The target was leucyl/phenylalanyl-tRNA--protein transferase (aat) from Deinococcus radiodurans.

Target sequence: MLAHMPAARTFLQHPDPLTREIAEGYAGGSFLMDNGDGLRWYGVPGRALVPLTEDAGLHVARRMRRELKHFRPSVDLAFDEVIAGCRGHLPGSPERDGEWISDELVEIYQHLHTTGLAHSFEVWQGDELAGGVLGLALGGAFIAESKFHRLTNGSKAALIHLAEHLDRQGFALLDAQIQNPHLATLGVYEVTDKEYRRLLRRALALDVEL

Starting antibody Fv, with heavy chain (HC) and light chain (LC) each numbered sequentially: VH: QVQLQESGPGLVKPSQTLSLTCSFSGFSLSTEGVGVGWIRQPSGKGLEWLAYIFWDDQKEYNPSLKSRLTISKDTSKNQVSLKITSVTAADTAVYFCARDLEYDWRGLPDFDYWGQGTLVTVSS VL: DIQMTQSTSSLSASVGDRVTITCRASQGISNTLSWYQQKPGKAVKLLIYRASKLQSGVPSRFSGSGSGTDYTLTISSLQQEDFATYFCQQYKKTPYTFGQGTKLEIK

Computed backbone of the complex, before any changes:
């Protein structure tokens, strides 16, 4: 008989040392970046969170709500393509300098995908990958690491579809780490690091799947 | 090559509406992640951010000036416009437009390319 | 509003000097800070973004550092073309404010 473990404990107690180390860092409220001087753990005094629903504050304009119907969401269908898109390496992708997603970090994400911690969320128009989100699913928290688009509004559609999917699955937290002006227009808000860790602990206790 | 250029009336009388246009080339506001902002600098003073407009028509305004500002875009003409109503001598400044690129989540906006600026004087 | 303070409004230096210009935010800005160079009659030039990242085409003698509320622009060996006014700006939240500037002059 196999005992079921909550998703967060599965990774915090994972037999793979790298998966365990990364899960512990994120569970503690840190996140990884490579700003050109190697991989480092970062924290911020104000953590950016995405509301999962319009009632909670997610702003979805009426025109955007209509456009969403043309974007078909999926999970884990194109993980390597989503990473390449986030680095600006897909044909037809907008120019990006890939500032913080180093080759080493790509290898880590690919490894974490094989152990079930890292995921891609895709949106499609027909057979074309229109955009996506790269992230980690840890209990009821989804840490959105990066997004990209190939078609106009593809990454915005991916974010909105992702928030709705997470709500349906019973997630409590969609974490964007660092606020920016455009995210603010979508209803993204900041909490203190102390409040973030409190919310994160509650989210990690949830037994949900992406 | 990215280029931006401001155009405006040069001289505006108090209480009138100041209209500015930013014309640009080498990029498009139809591209996701792209924005254009307006900044001004009164003579001998610091820079003051006025407004942003993004590719998806989302807008941000300096709260102290919001009631007087309107930003808009014409993507097909590669233009962004700013209007300032009820101008006073305090609105005399060099006005700049600049491109803003947003890298998602951890890509932070910055003004990587600026126009040369256009002087607007408010005088009777 | 987040206030950005450059405590030195003017700084005199000679070619070859190491120059440090500081910028203090009234609250933590999580490295959402840029440095700009302004010369009379010229387009403003981005030097440093995200507190420490060198913009393409900017000489390596320029560097940025800092965290939280305290940020620094350093010019390791001052050149004749570096005499200008330098501004910091935060992008953490509206209004996106600038420091008042530090004018770097020939000694």
């Amino acid at each position: 008989m196999l005992a079921h473990m909550p998703a967060a404990r599965t990774f915090l107690q994972h037999p793979d040392p790298l998966t365990r180390e990364i899960a512990e860092g994120y569970a503690g409220g840190s996140f990884l970046m490579d700003n050109g001087d190697g991989l480092r753990w970062y924290g911020v005094p104000g953590r950016a969170l995405v509301p999962l629903t319009e009632d909670a504050g997610l702003h979805v304009a009426r025109r955007m709500r209509r456009e969403l119907k043309h974007f078909r969401p999926s999970v884990d269908l194109a993980f390597d393509e989503v990473i390449a898109g986030c680095r600006g390496h897909l044909p037809g992708s907008p120019e990006r300098d890939g500032e913080w997603i180093s080759d080493e970090l790509v290898e880590i994400y690919q490894h974490l995908h094989t152990t079930g911690l890292a995921h891609s969320f895709e949106v499609w128009q027909g057979d074309e990958l229109a955009g996506g989100v790269l992230g980690l699913a840890l209990g009821g928290a989804f840490i959105a690491e990066s997004k990209f688009h190939r078609l106009t509004n593809g990454s915005k559609a991916a974010l909105i579809h992702l928030a709705e999917h997470l709500d349906r699955q019973g997630f409590a937290l969609l974490d964007a780490q660092i606020q920016n002006p455009h995210l603010a227009t979508l209803g993204v808000y900041e909490v203190t690091d102390k409040e973030y860790r409190r919310l994160l602990r509650r989210a990690l206790a949830l037994d949900v799947e992406l | 090559q990215v280029q931006l250029q401001e155009s405006g009336p040069g001289l505006v009388k108090p209480s009138q509406t100041l209209s500015l246009t930013c014309s640009f080339s080498g990029f498009s506001l139809s591209t996701e992640g792209v924005g254009v902002g307006w900044i001004r600098q009164p003579s001998g003073k610091g820079l003051e951010w006025l407004a942003y407009i993004f590719w998806d028509d989302q807008k941000e305004y300096n709260p102290s000036l919001k009631s007087r500002l309107t930003i808009s875009k014409d993507t097909s003409k590669n233009q962004v416009s700013l209007k300032i109503t009820s101008v006073t001598a305090a609105d005399t400044a060099v006005y700049f437009c600049a491109r803003d690129l947003e890298y998602d989540w951890r890509g932070l906006p910055d003004f990587d390319y600026w126009g040369q600026g256009t002087l607007v004087t408010v005088s009777s | 509003d987040i206030q950005m303070t450059q405590s030195t409004s003017s700084l005199s230096a000679s070619v070859g000097d190491r120059v440090t210009i500081t910028c203090r935010a009234s609250q933590g800005i999580s490295n959402t800070l840029s440095w700009y160079q302004q010369k009379p009659g010229k387009a403003v030039k981005l030097l440093i973004y995200r507190a420490s990242k060198l913009q393409s085409g900017v000489p390596s003698r320029f560097s940025g550092s800092g965290s939280g509320t305290d940020y620094t622009l350093t010019i390791s060996s001052l050149q004749q073309e570096d005499f200008a006014t330098y501004f910091c700006q935060q992008y953490k939240k509206t209004p996106y404010t600038f420091g008042q500037g530090t004018k770097l002059e020939i000694k």

Every structure and binding outcome described here was predicted by computation, and none was measured.

The first trial combined HC W105Q and HC L108W, both in CDR-H3. According to the structural model, the pair left binding to the target about the same. The starting design could not be placed reliably on the target, so there were no earlier contacts to compare. In the variant, HC Gln105 lay against target Lys147, Ala176 and Leu183, and HC Trp108 against target Met33 and Ile178. These contacts did not explain the lack of change. The starting design remained the current lead.

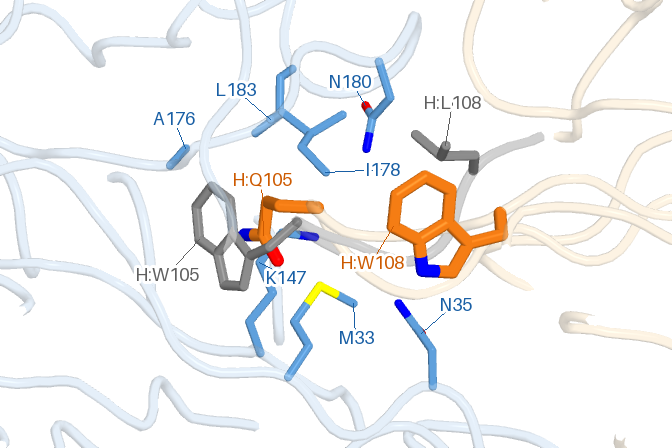
HC W105Q and HC L108W, with old side chains in gray, new ones in orange, and target residues including Met33, Lys147, Ala176 and Ile178 in blue. These views use one predicted model apiece and draw its polar contacts as dashes; a bond that most other predictions lack is treated as absent in the text.

The second trial paired HC E60Y in CDR-H2 with HC L108F. With both edits made, recognition of the target was predicted to improve greatly. The antibody now had a well-defined placement, with HC Tyr60 resting on target Pro181 and Ala184 and HC Phe108 against target Arg96. A tyrosine ring can cover small nonpolar residues on a helix more readily than a charged glutamate, and a phenyl ring can lie along an arginine. Either might have helped, but the trial did not separate them. Both edits were carried forward.

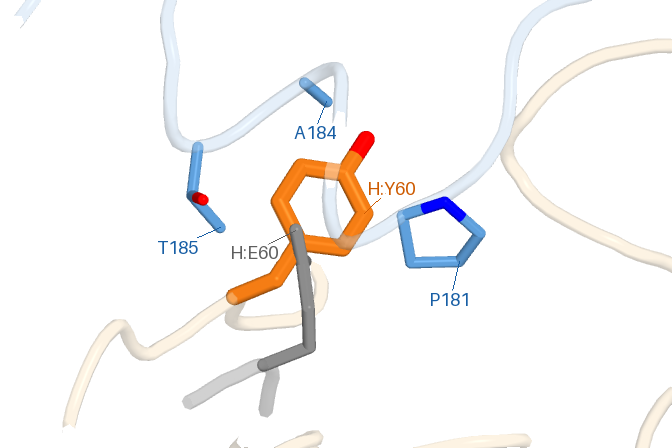
HC E60Y beside target Pro181, Ala184 and Thr185.

The third trial made HC W105Q alone. Relative to the current lead, it weakened the predicted association with the target. HC Trp105 had filled a pocket formed by target Val133, the strand from Ala144 to Lys147, Leu159, Ala176 and Leu183. Glutamine hydrogen bonded to the backbone of target Ala144 and Ala176 and touched Ile178, but no longer reached either leucine. The new hydrogen bonds apparently could not make up for taking a ring out of a largely nonpolar pocket. The edit was dropped.

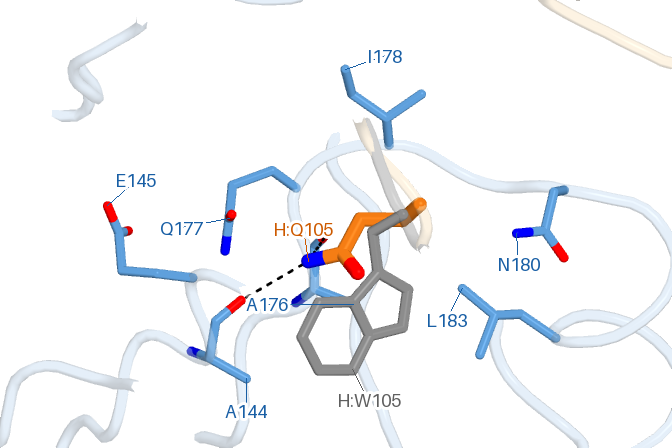
HC W105Q among target Ala144, Ala176, Ile178 and Leu183.

The fourth trial made HC D104Y in CDR-H3. According to the structural model, it sharply decreased binding to the target. HC Asp104 had formed a salt bridge with target Arg96 and hydrogen bonds to target Ser146 and the Lys147 backbone. With tyrosine there, no dependable arrangement of the complex emerged. The likely reason was that this polar site suited a short, negatively charged side chain, and tyrosine both removed the charge and added bulk. Aspartate was retained.

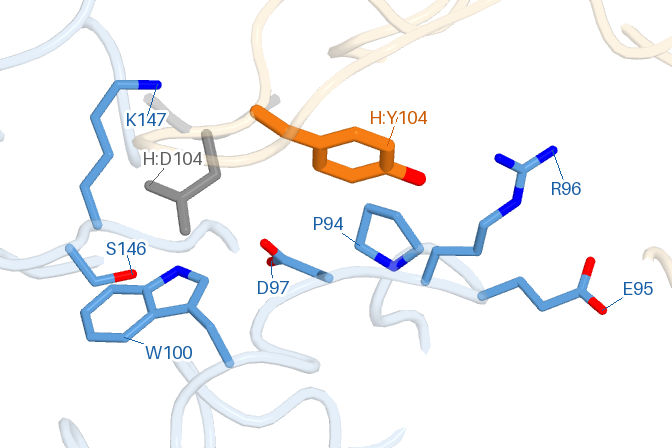
HC D104Y with target Arg96, Trp100, Ser146 and Lys147.

The fifth trial tested HC W105N. With this edit, recognition of the target was expected to deteriorate. Asparagine hydrogen bonded to target Gln177 and to the backbone of Ala144 and Ala176, but of the tryptophan's broad packing it kept only the contact with target Ala176. As with glutamine, an amide found polar partners yet probably left too much of the pocket empty. The current lead was unchanged.

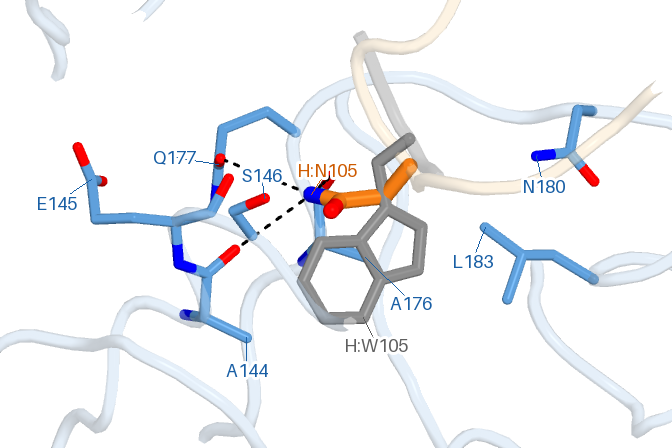
HC W105N near target Ala144, Ala176 and Gln177.

The sixth trial made HC W105F. Relative to the current lead, it strengthened the modelled association with the target. Phenylalanine lost the tryptophan's contacts with target Val133 and Glu145 but kept the rest, including Leu159 and Leu183. Nearby, HC Tyr103 gained a hydrogen bond to the backbone of target Asp97, and the HC Asp104 backbone gained one to target Asn180, while HC Glu102 lost one to the backbone of target His182. Taken with the amide variants, this suggested that the pocket favored a nonpolar ring, and that the smaller ring let the loop settle better. The edit was carried forward.

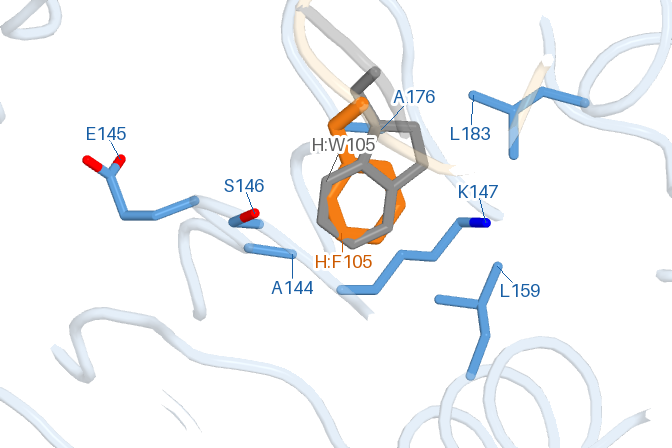
HC W105F among target Ala144, Lys147, Leu159, Ala176 and Leu183.

The seventh trial combined HC Y60S with LC K92Y in CDR-L3. In the structural model, binding to the target was essentially unaffected. HC Ser60 only grazed target Pro181, giving up the tyrosine's coverage of that residue and Ala184. LC Lys92 had lain along target Val44 and Pro45 and hydrogen bonded to the Gly43 backbone. LC Tyr92 kept that packing, added target Ile178 and bonded to the Gly46 backbone instead. A loss on one chain may have offset a gain on the other, or neither edit may have mattered much. Neither was kept.

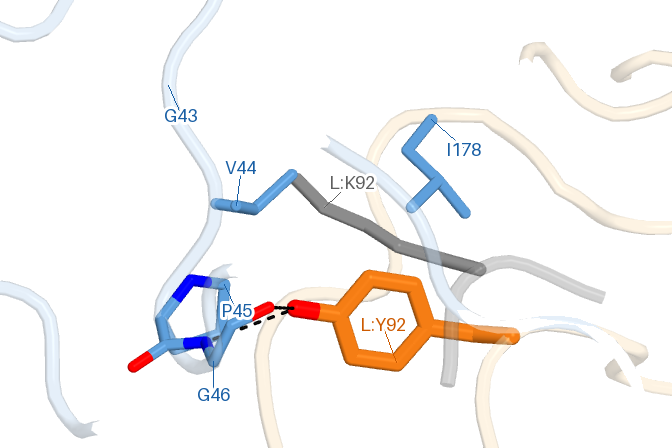
LC K92Y beside target Val44, Pro45, Gly46 and Ile178.

The eighth trial paired the framework edit LC Y49N with LC K92R. With both in place, recognition of the target was predicted to continue largely unaltered. LC Tyr49 had rested on target Asp97, which the shorter asparagine scarcely reached. LC Arg92 behaved much like lysine, keeping the hydrogen bond to the target Gly43 backbone and the contact with Val44, though not Pro45. The result was consistent with a conservative exchange at LC position 92 and a modest role for the ring at LC position 49. The current lead stayed as it was.

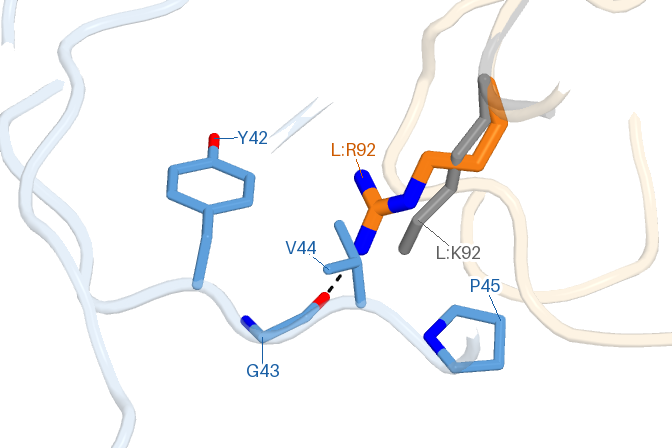
LC K92R with target Tyr42, Gly43, Val44 and Pro45.

The ninth trial combined HC Y103W in CDR-H3 with LC K92W. Relative to the current lead, the pair strengthened the predicted association with the target. HC Trp103 kept the tyrosine's packing against target Arg96 and its backbone hydrogen bond to target Lys147, but lost the bond to the Asp97 backbone. LC Trp92 gave up the lysine's hydrogen bond and spread across target Phe31, Tyr42, Gly43, Val44, Pro45 and Ile178. Elsewhere, HC Phe105 gained a backbone-to-backbone hydrogen bond with target Ile178, and HC Arg106 came to lie against target Gln177. Wider coverage of a nonpolar patch by LC Trp92 was a plausible explanation, although neither edit was tested alone. Both were carried forward.

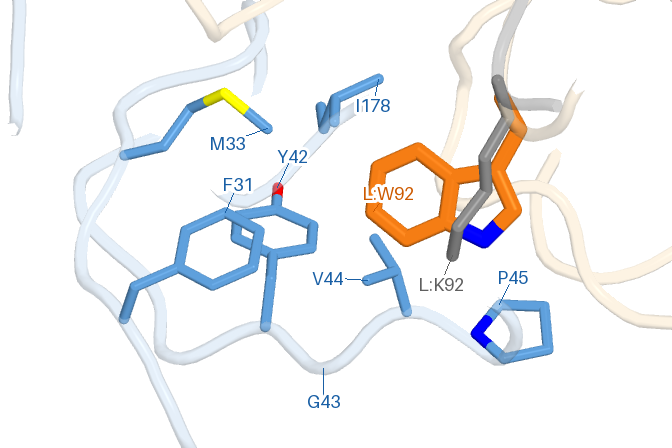
LC K92W with target Phe31, Tyr42, Val44, Pro45 and Ile178.

The tenth trial made LC T94N in CDR-L3. According to the structural model, it decreased binding to the target. LC Thr94 had fitted against target Gln179 and Asn180 while hydrogen bonding to Glu190. Asparagine made only glancing contact with target Gln179, Pro181 and Glu190, and the backbone bond between HC Phe105 and target Ile178 disappeared. Polarity alone seemed insufficient here, perhaps because threonine's branched shape supplied close packing and a well-placed hydroxyl together. Threonine was retained.

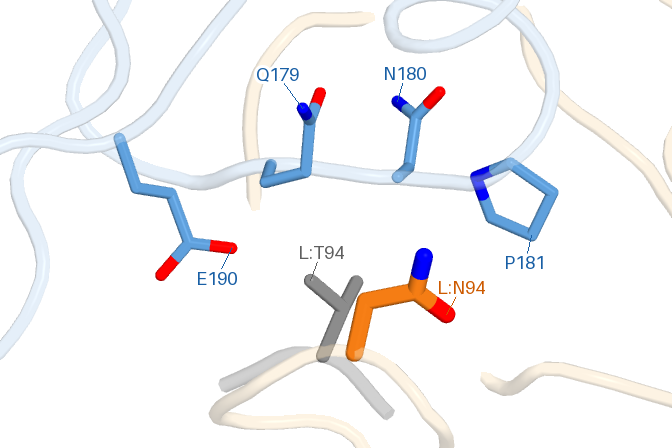
LC T94N near target Gln179, Asn180, Pro181 and Glu190.

The eleventh trial made LC N31H in CDR-L1. With this edit, recognition of the target was expected to stay about the same. Histidine preserved the asparagine's hydrogen bond to target Asp37 and added packing against target Asn35, while neighboring LC Thr32 lost its hydrogen bond to that same Asn35. Either polar side chain appeared able to serve this target loop. The edit was not kept.

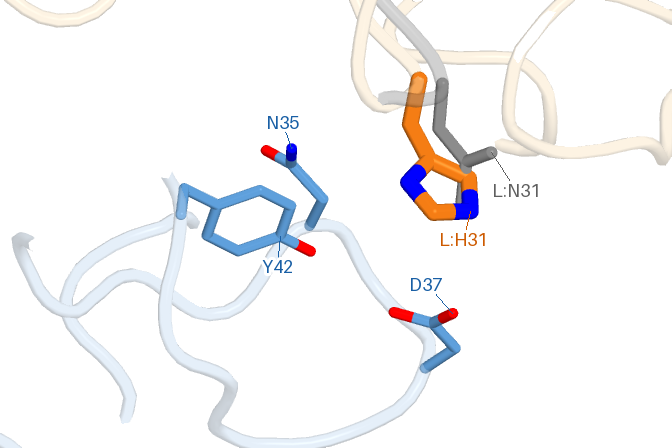
LC N31H beside target Asn35, Asp37 and Tyr42.

The twelfth trial made LC T32Y, also in CDR-L1. Relative to the current lead, it weakened the computed association with the target. The threonine's hydrogen bond to target Asn35 gave way to tyrosine packing against target Met33. Contacts shifted on the other chain too, where HC Glu102 left target Asn180 for a salt bridge with Arg96, and HC Phe54 lost touch with target Thr185. The larger side chain may have disturbed how the whole antibody sat, at a cost the new contacts did not repay. The edit was dropped.

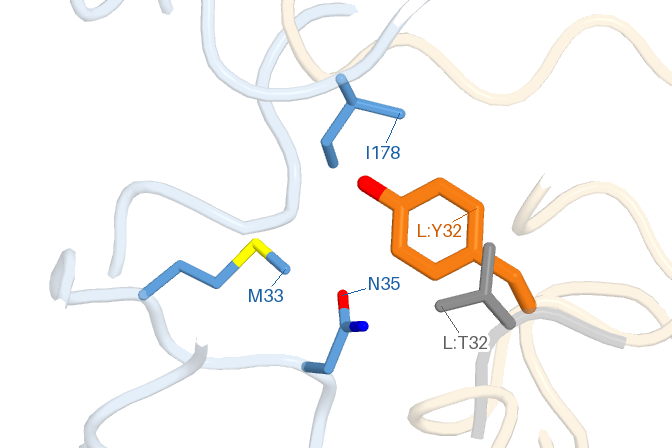
LC T32Y with target Met33, Asn35 and Ile178.

The thirteenth trial made HC W103L. According to the structural model, it left binding to the target about where it was. Leucine still lay against target Arg96. The backbone hydrogen bond from this position to target Lys147 was lost, as was that between HC Phe105 and target Ile178, but HC Asp104 gained one to the Lys147 backbone. This suggested that an aliphatic side chain could stand in for a ring beside target Arg96. The current lead kept its tryptophan.

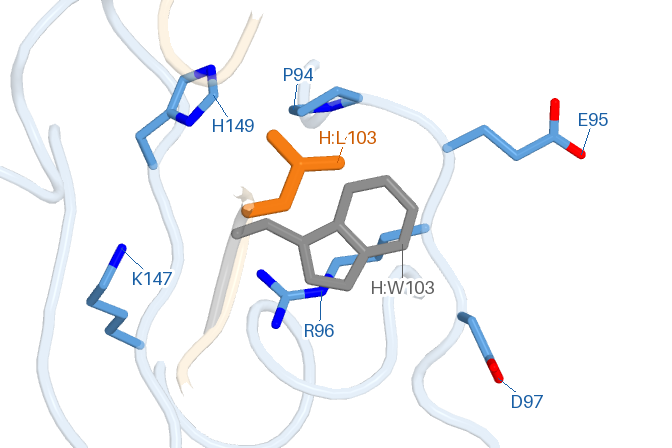
HC W103L near target Arg96, Asp97, Lys147 and His149.

The fourteenth trial made LC T94Y. With this edit, recognition of the target was predicted to deteriorate. Tyrosine maintained packing against target Gln179 and Asn180 and extended to Pro181, but made no hydrogen bond to Glu190. The backbone bond between HC Phe105 and target Ile178 also went, along with the salt bridge from LC Arg50 to target Asp97. Both replacements for LC Thr94 had lost the bond to target Glu190, which made it a likely part of the explanation. The edit was dropped.

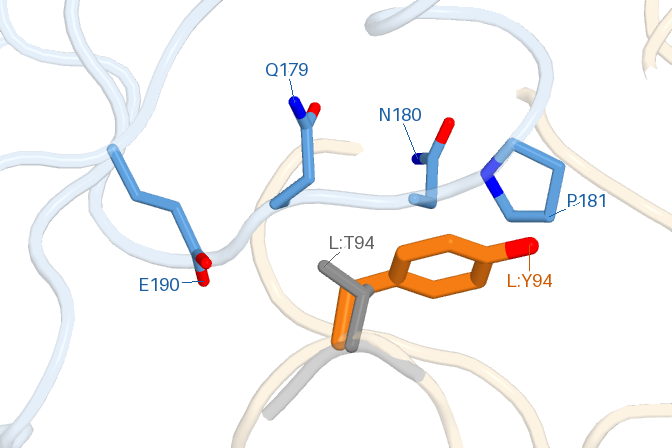
LC T94Y beside target Gln179, Asn180, Pro181 and Glu190.

The best design overall was the variant from the ninth trial, carrying HC E60Y, HC Y103W, HC W105F, HC L108F and LC K92W. It was predicted to bind far better than the starting design, and its interface was modelled with confidence.

Its sequence: VH: QVQLQESGPGLVKPSQTLSLTCSFSGFSLSTEGVGVGWIRQPSGKGLEWLAYIFWDDQKYYNPSLKSRLTISKDTSKNQVSLKITSVTAADTAVYFCARDLEWDFRGFPDFDYWGQGTLVTVSS VL: DIQMTQSTSSLSASVGDRVTITCRASQGISNTLSWYQQKPGKAVKLLIYRASKLQSGVPSRFSGSGSGTDYTLTISSLQQEDFATYFCQQYWKTPYTFGQGTKLEIK

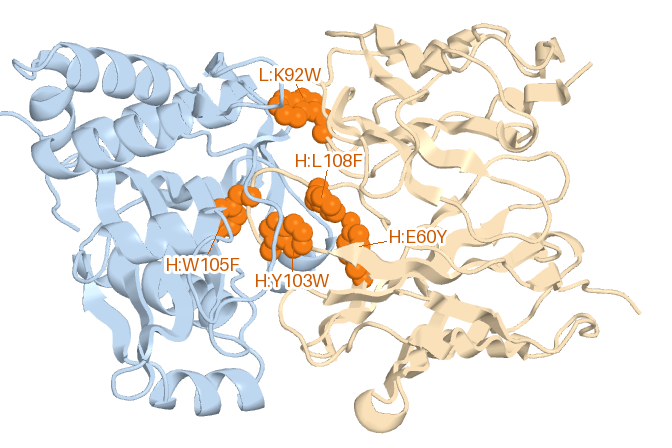
The whole final complex, with the target in pale blue, the antibody in pale orange, and side chains that differ from the start as orange spheres.

The predictions favored a binder anchored by CDR-H3. At HC position 105, phenylalanine did best in the pocket lined by target Ala144, Leu159, Ala176 and Leu183, followed by tryptophan and then the amides. At HC position 104 they favored aspartate, facing target Arg96, Trp100 and Ser146. HC position 103 was more tolerant, with leucine and tryptophan faring alike. The aromatic residues HC Tyr60 and HC Phe108 were favored as a pair, the former on target Pro181 and Ala184 and the latter ending up against target Asp97. On the light chain, the predictions favored small hydroxyl-bearing threonines at LC positions 32 and 94, bonded to target Asn35 and Glu190 respectively. LC Trp92 covered the patch around target Phe31, Val44 and Ile178, though its predicted benefit was seen only together with HC Y103W.

Several charged residues were never varied but belonged to the final modelled interface. HC Glu32 hydrogen bonded to the target backbone from Asn153 to Lys156. Salt bridges joined HC Asp56 to target Lys156, HC Arg106 to target Glu145, LC Arg50 to target Asp97, LC Lys53 to target Glu99, and LC Lys93 to target Glu190.

The predictions argued against amides at HC position 105, asparagine at LC position 94, and tyrosine in place of HC Asp104, LC Thr32 or LC Thr94. Overall, they favored rings where the target offered nonpolar surface, and short polar side chains where those already made well-placed hydrogen bonds.